Near the end of the target's last helix sits a tyrosine, the final one in its sequence, and its broad ring gives a binder something both flat and slightly polar to lean on. A phenylalanine from the same stretch of chain and another from a nearby loop add more aromatic surface, while lysines, an arginine and a glutamate bring charge to the site. The target is a ribosomal L7Ae/L30e/S12e/Gadd45 family protein from Alicyclobacillus sp. SO9, and the binder is a 66-residue minibinder built from three helices. Everything told here, structures and outcomes alike, was computed; no assay was run.

Target sequence: MIGLARKAGKVSVGSTASFAAVTNRSANAGLLAVDAGGNTSKKFRDKCAFYNIPLLEVFSKEELGRACGRNEATLVTVNDPGFAAKLIEYSGEN

Starting binder sequence: SERRERIEELLDKAEKYGEDGNPKAAIRLLIAIAAYENSEDYDELIKLFKEIEEEVKKRKAEKEAQ

Backbone model:
Amino acid sequence: MIGLARKAGKVSVGSTASFAAVTNRSANAGLLAVDAGGNTSKKFRDKCAFYNIPLLEVFSKEELGRACGRNEATLVTVNDPGFAAKLIEYSGEN
Amino acid sequence: SERRERIEELLDKAEKYGEDGNPKAAIRLLIAIAAYENSEDYDELIKLFKEIEEEVKKRKAEKEAQ
Repeated sequence: MIGLARKAGKVSVGSTASFAAVTNRSANAGLLAVDAGGNTSKKFRDKCAFYNIPLLEVFSKEELGRACGRNEATLVTVNDPGFAAKLIEYSGEN
Repeated sequence: SERRERIEELLDKAEKYGEDGNPKAAIRLLIAIAAYENSEDYDELIKLFKEIEEEVKKRKAEKEAQ
């Protein structure tokens, strides 16, 4: 309702903020909901690949949203190298 | 501060989850910490951690019942 401008310092939540974080090089890892729309998924994967951003596709929209205090989220980026490295480690993407 | 100390404890929990074969719980907790560590919604971080803790406990109990 009033959370339109909410900013988490180390994450970007939502499509607009996540794409911006990737293109402005502040994102260190991306998370893409496994049930995201095909067009959105392709665009985000292509952007992450172009900018060499690791991408995790582990959670549904509901699960991602819950982690960020929302009902759902299609895209999230983690904008901290340390947190991003841990996320990749725990995901088994070695 | 008390918040800073609690955040460090949660980071340790996330690492433990990763080591103990609970990678989804570890990732969920890390995302929540990154989202809430400096926000006025800090109480939401604590709620999310308790949900994660209950989920991990339930999975462990289910495995031990097999």

In the starting model, the binder's second helix did most of the work. Its I27 and L30 lay against the target's Y90 and L87, I31 reached L31 and A67, and I33 and A34 met F83. At the edges, the binder's K24 paired with the target's E63, E37 with K10, and E51 with R66. Each mutant below was compared with the running best, which at first was this starting design.

The first substitution was I27→L, in the middle of the binder's helix 2, where isoleucine touched the target's F59, L87, Y90 and S91. The I27→L mutant was predicted to bind the target as well as the running best, so the starting design stayed in place. Leucine kept all four contacts and added V58. The likely reason for so small an effect is that the two side chains are equally oily and nearly equal in size.

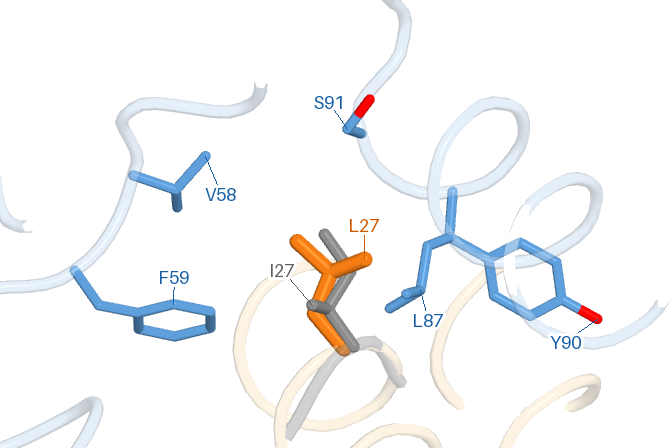
Close-up of I27→L, with the old side chain in gray, the new one in orange, and the target's V58, F59, L87, Y90 and S91 in blue. Each close-up shows one of several predicted models, with close polar atoms joined by dashes; only those that persist from model to model count as bonds in the text.

Next came L30→I, one helical turn further along, where the binder's leucine lay on the target's K86, L87 and Y90. Applied to the running best, L30→I was predicted to favor binding, and the mutant became the new running best. I30 kept the old contacts and also met F83, while the neighboring A35 now touched V11. Isoleucine is as oily as leucine but branches closer to the backbone, and that shape may have suited this surface better.

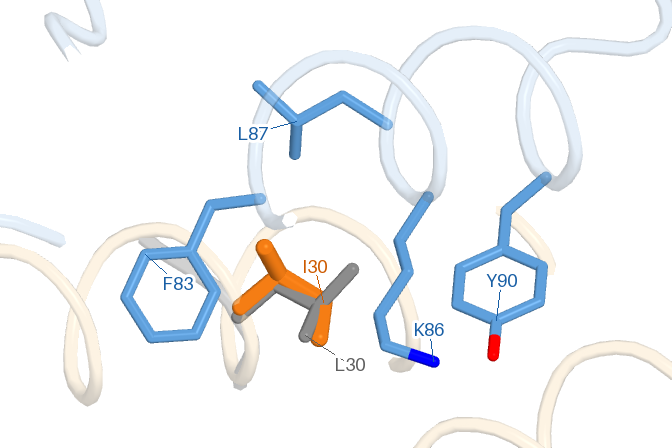
Close-up of L30→I beside the target's F83, K86, L87 and Y90.

K24→Y changed a residue near the start of helix 2, where the binder's lysine rested on the target's F59 and formed a salt bridge with E63. Computed against the running best, K24→Y came out strongly negative for binding, and lysine was kept. Tyrosine still touched F59 and made a hydrogen bond to E63, but it carries no positive charge. Losing the charge pairing with the glutamate probably mattered more than the added ring.

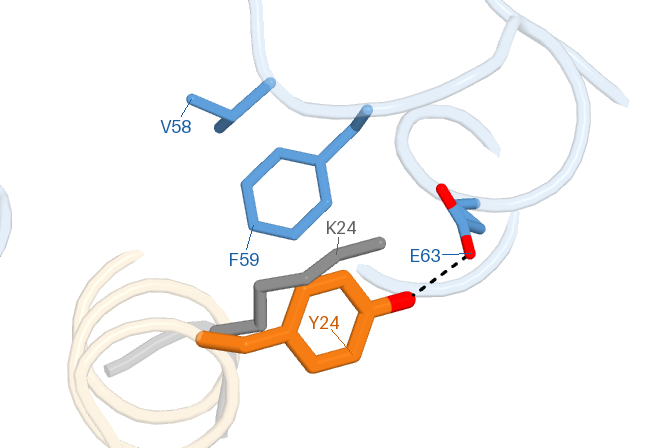
Close-up of K24→Y beside the target's V58, F59 and E63.

E37→Q fell in the loop just after helix 2, where the binder's glutamate formed a salt bridge with the target's K10 and lay against F83. For E37→Q against the target, the prediction was no effect, and the running best did not change. Glutamine held on to F83 but gave up the salt bridge. That pairing may be worth little in this spot, as long as the side chain stays polar.

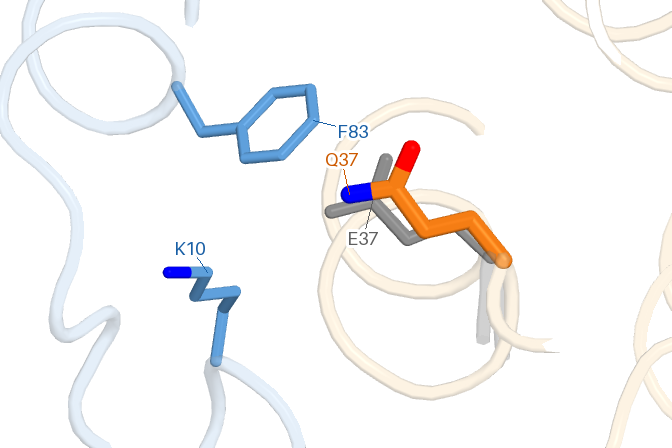
Close-up of E37→Q beside the target's K10 and F83.

L11→Y moved to the binder's helix 1, at the rim of the interface, where leucine only grazed the target's F83. The L11→Y mutant was predicted to bind the target far less tightly than the running best, and it was dropped. Yet Y11 made more contact, resting on both F83 and K86. A bulky ring may have been hard to fit here without disturbing the rest of the interface, though the contacts don't show this directly.

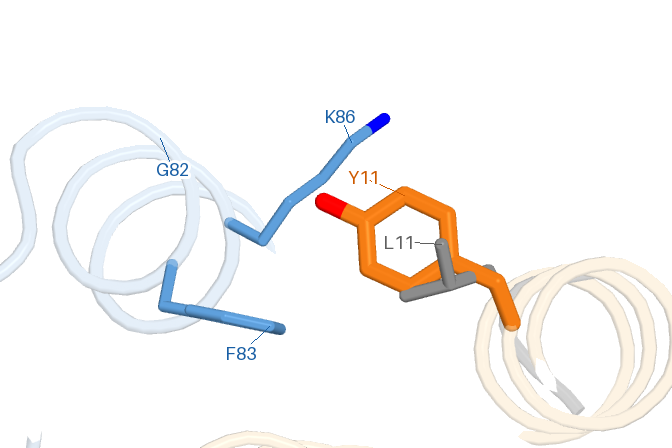
Close-up of L11→Y beside the target's G82, F83 and K86.

A26→G trimmed a small residue of helix 2 whose methyl group sat against the target's Y90. Applied to the running best, A26→G was predicted to disfavor binding, so alanine stayed. Glycine has no side chain, and little contact with Y90 remained. Elsewhere the binder's E15 picked up Y90, and the K24 side chain hydrogen-bonded to the backbone of V58, but neither gain seems to have made up for the lost methyl.

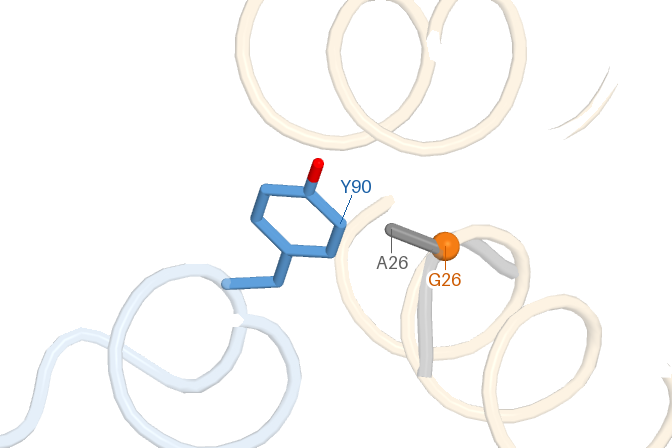
Close-up of A26→G beside the target's Y90.

L11→F returned to the rim position on helix 1, where the running best still had a leucine with only a slight touch on the target's F83. Computed against the running best, L11→F was negative for binding, and the leucine was retained. F11 lay on F83 and K86, and E15 gained contact with Y90, while I30 lost its contact with F83. As with tyrosine, the likely problem is an aromatic ring too bulky for this edge.

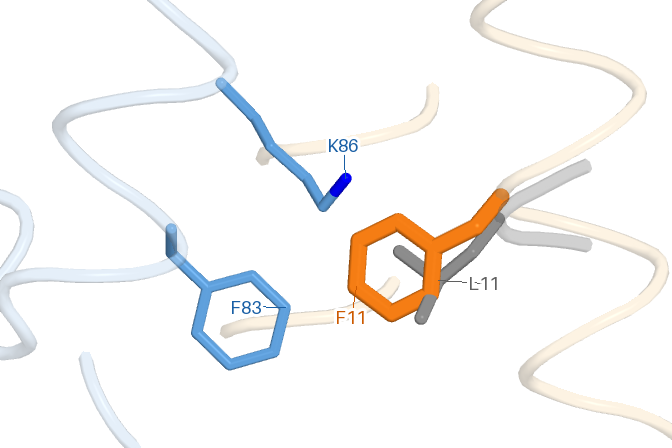
Close-up of L11→F beside the target's F83 and K86.

E37→L tested an oily side chain in the loop after helix 2, replacing the glutamate that paired with the target's K10 and touched F83. For E37→L against the target, the prediction was unfavorable, and the mutant was set aside. L37 still touched both residues, and the neighboring N38 side chain gained hydrogen bonds to the backbone of K10 and V11. However, Y36 lost its contact and hydrogen bond with C68, and A35 lost V11. Since glutamine had been tolerated here, the missing polarity is a more likely cause than the missing charge.

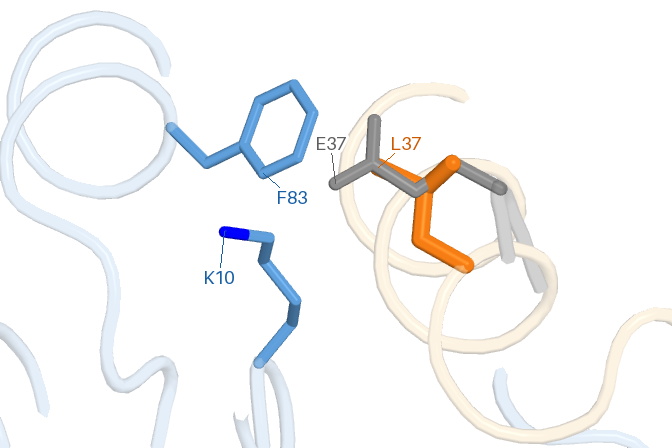
Close-up of E37→L beside the target's K10 and F83.

The next mutant carried two substitutions in helix 2, I31→W and I33→F. In the running best, I31 lay against the target's L31 and A67, and I33 against F83. The double mutant was predicted to bind the target far less tightly than the running best, and neither change was kept. The model did not place either new side chain reliably, so no contacts can be read from it. Both new residues are larger than isoleucine, and crowding is a plausible cause, but the pair can't be separated.

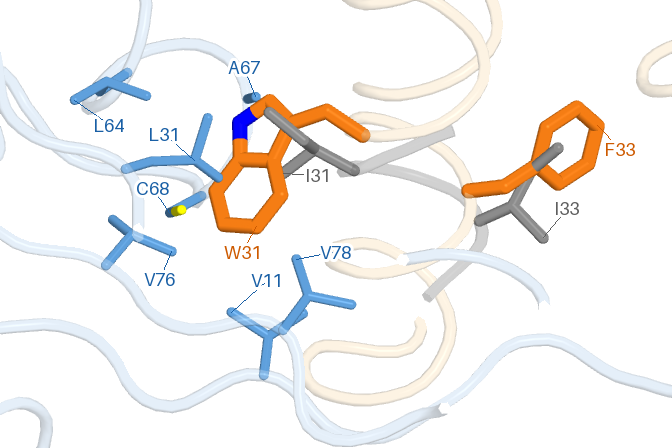
Close-up of I31→W and I33→F beside the target's V11, L31, L64, A67, C68, V76 and V78.

A14→Q was made on helix 1, where the binder's alanine came only just within reach of the target's Y90. Applied to the running best, A14→Q was predicted to disfavor binding, and alanine stayed. On paper the contacts improved: Q14 rested on Y90 and hydrogen-bonded to it, and P23 touched the same ring. The contacts therefore don't explain the result, a reminder that an added hydrogen bond need not be a net gain.

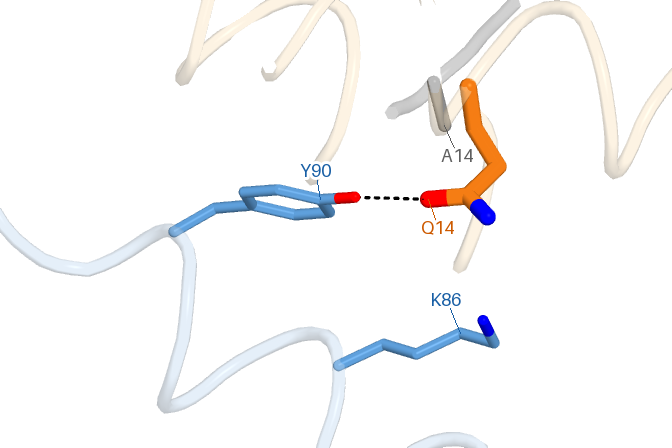
Close-up of A14→Q beside the target's K86 and Y90.

I27→M revisited the center of helix 2, where isoleucine still touched the target's F59, L87, Y90 and S91. Computed against the running best, which now had I30 next door, I27→M was positive for binding, and the mutant became the new running best. M27 kept those contacts and added V58; K24 also reached V58, and I31 reached L87. Methionine is oily, long and flexible, which may have helped it follow this mixed surface.

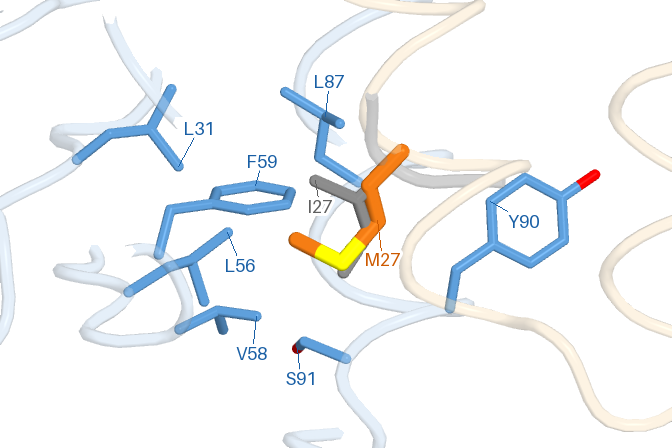
Close-up of I27→M beside the target's L31, L56, V58, F59, L87, Y90 and S91.

A34→V enlarged a small residue late in helix 2. The binder's A34 touched the target's F83, and its backbone hydrogen-bonded with the backbone of K10. For A34→V against the target, the prediction was unfavorable, and alanine was retained. V34 touched K10, V11 and F83, but the backbone hydrogen bond was no longer seen. On helix 3, E51 replaced E55 as the partner of R66. Valine's extra bulk may have spoiled the close approach that the backbone pairing needs.

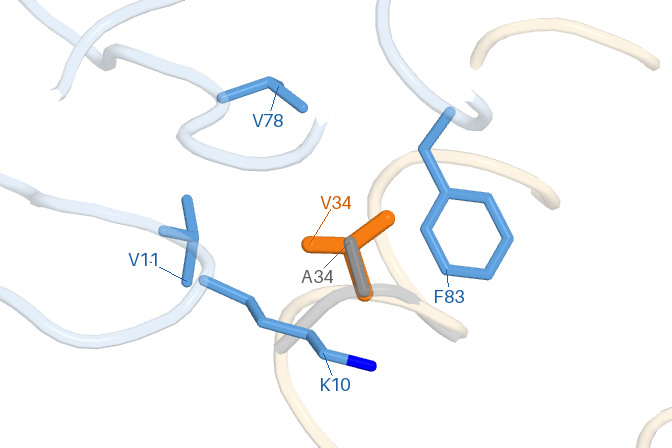
Close-up of A34→V beside the target's K10, V11, V78 and F83.

Another double mutant combined A14→L on helix 1 with N38→D in the loop after helix 2. Before the change, A14 had only a marginal touch on the target's Y90, and N38 had no lasting contact with the target. The pair was predicted to bind the target far less tightly than the running best, and both residues were left as they were. Neither contact picture changed, so the interface offers no explanation, and the loss can't be assigned to one substitution or the other.

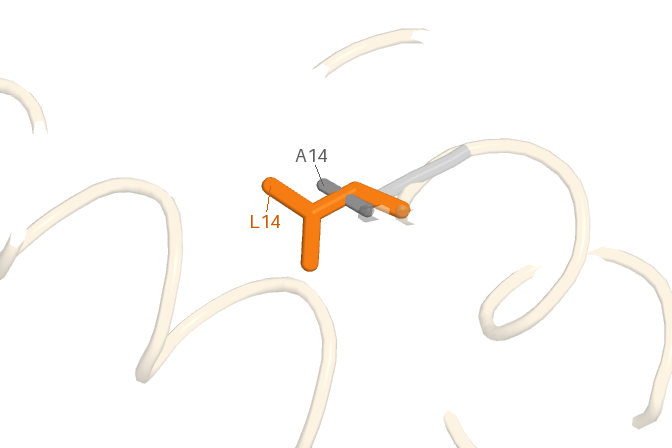
Close-up of A14→L, where no target residue is close enough to be drawn.

M27→Q put a polar side chain at the center of helix 2, in place of the methionine that touched the target's V58, F59, L87, Y90 and S91. Applied to the running best, M27→Q was predicted to disfavor binding, and methionine stayed. Q27 lost V58 and S91, though its side chain hydrogen-bonded to the backbone of L87. L11 and Y36 gained contacts elsewhere. The likely reason is that a polar group is poorly suited to such a largely oily patch.

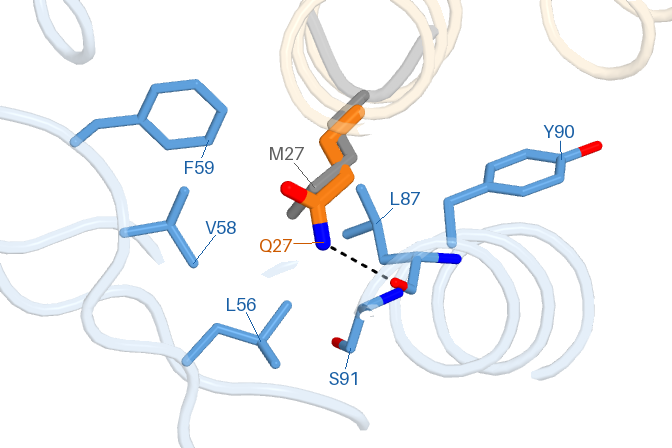
Close-up of M27→Q beside the target's L56, V58, F59, L87, Y90 and S91.

E15→Y was made on helix 1, where the binder's glutamate hardly met the target's Y90. Computed against the running best, E15→Y was flat for binding, and the running best stood. Y15 lay on K86, and L11 and L48 gained contacts with F83 and A67. Against that, the Y36 hydrogen bond to C68 and the salt bridge from E55 to R66 were lost, and E37 shifted from F83 to K10. These gains and losses may simply have offset each other.

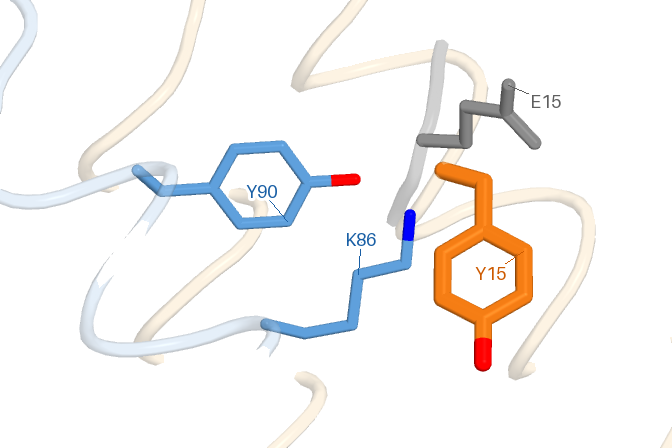
Close-up of E15→Y beside the target's K86 and Y90.

The next mutant paired R28→K in helix 2 with E44→M in helix 3. The binder's R28 lay on the target's F59 and A67 but sat close to R66, which has the same charge; E44 only skimmed G69. For this pair against the target, the prediction was favorable, and both substitutions were carried into the new running best. K28 kept F59 and A67 without the close clash of charge, M44 touched G69 no more than before, and E55 lost its salt bridge with R66. Relief near R66 is a reasonable guess, but the two changes were never tested apart.

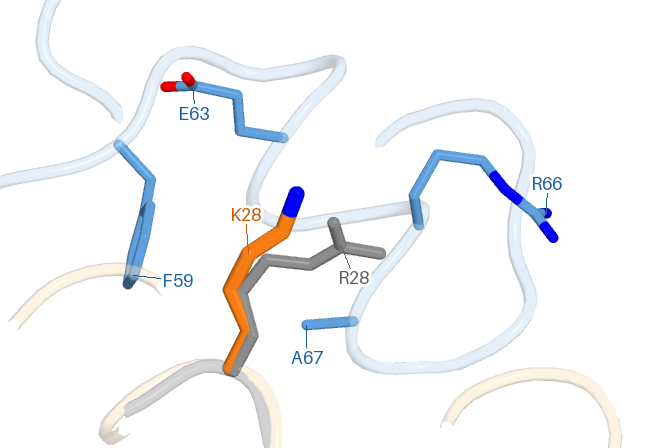
Close-up of R28→K beside the target's F59, E63, R66 and A67.

M27→W placed a large aromatic residue at the center of helix 2, where methionine touched the target's V58, F59, L87, Y90 and S91. The M27→W mutant was predicted to bind the target far less tightly than the running best, and methionine was kept. W27 held all five contacts and its side chain hydrogen-bonded to the backbone of L87. But K24 lost V58 and I30 lost Y90, which suggests that the bulky ring pushed its neighbors out of place.

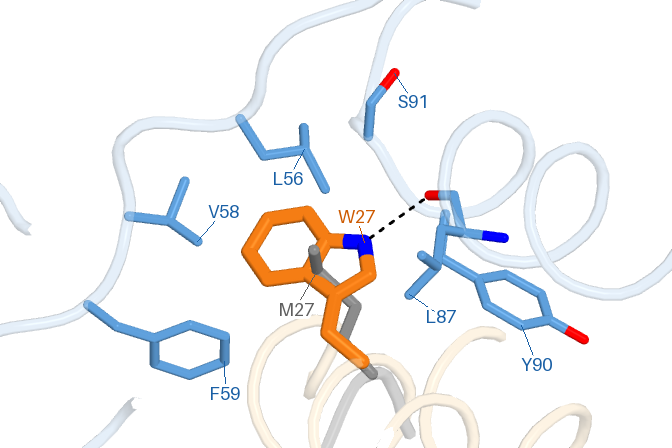
Close-up of M27→W beside the target's L56, V58, F59, L87, Y90 and S91.

The overall best was therefore the mutant carrying I27→M, R28→K, L30→I and E44→M, predicted to bind far better than the starting design.

Final binder sequence: SERRERIEELLDKAEKYGEDGNPKAAMKLIIAIAAYENSEDYDMLIKLFKEIEEEVKKRKAEKEAQ

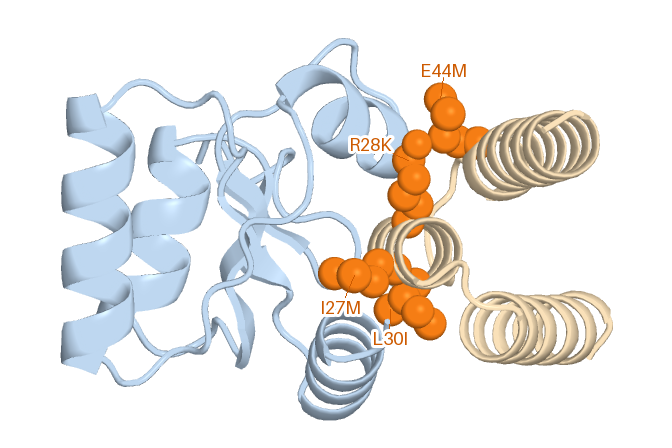
The whole final complex, with the target in pale blue, the binder in pale orange, and the side chains that differ from the start as orange spheres.

For this target, the predictions favor a binder whose second helix carries the interface. Position 27 faces V58, F59, L87, Y90 and S91 and favors a flexible, oily side chain: methionine did best, leucine matched isoleucine in the earlier background, glutamine was worse and tryptophan far worse. Position 30, against F83, K86, L87 and Y90, favors isoleucine over leucine. Positions 26 and 34 favor alanine, since glycine at 26 gave up contact with Y90 and valine at 34 came with a lost backbone hydrogen bond to K10.

Charge matters most clearly at position 24, where lysine answers E63 and tyrosine was a poor substitute. At position 37 a polar side chain seems to be enough, because glutamine equaled glutamate while leucine did not. A lysine at 28 may ease the crowding of charge near R66, though that gain came together with E44→M.

On helix 1, the predictions favor leucine at 11 over aromatic rings and alanine at 14 over glutamine, while 15 tolerated either glutamate or tyrosine. Large aromatics at 31 and 33 look risky, but they were tried only as a pair. The broadest caution is that more contact did not reliably mean better predicted binding: several mutants gained contacts or a hydrogen bond and still fell behind.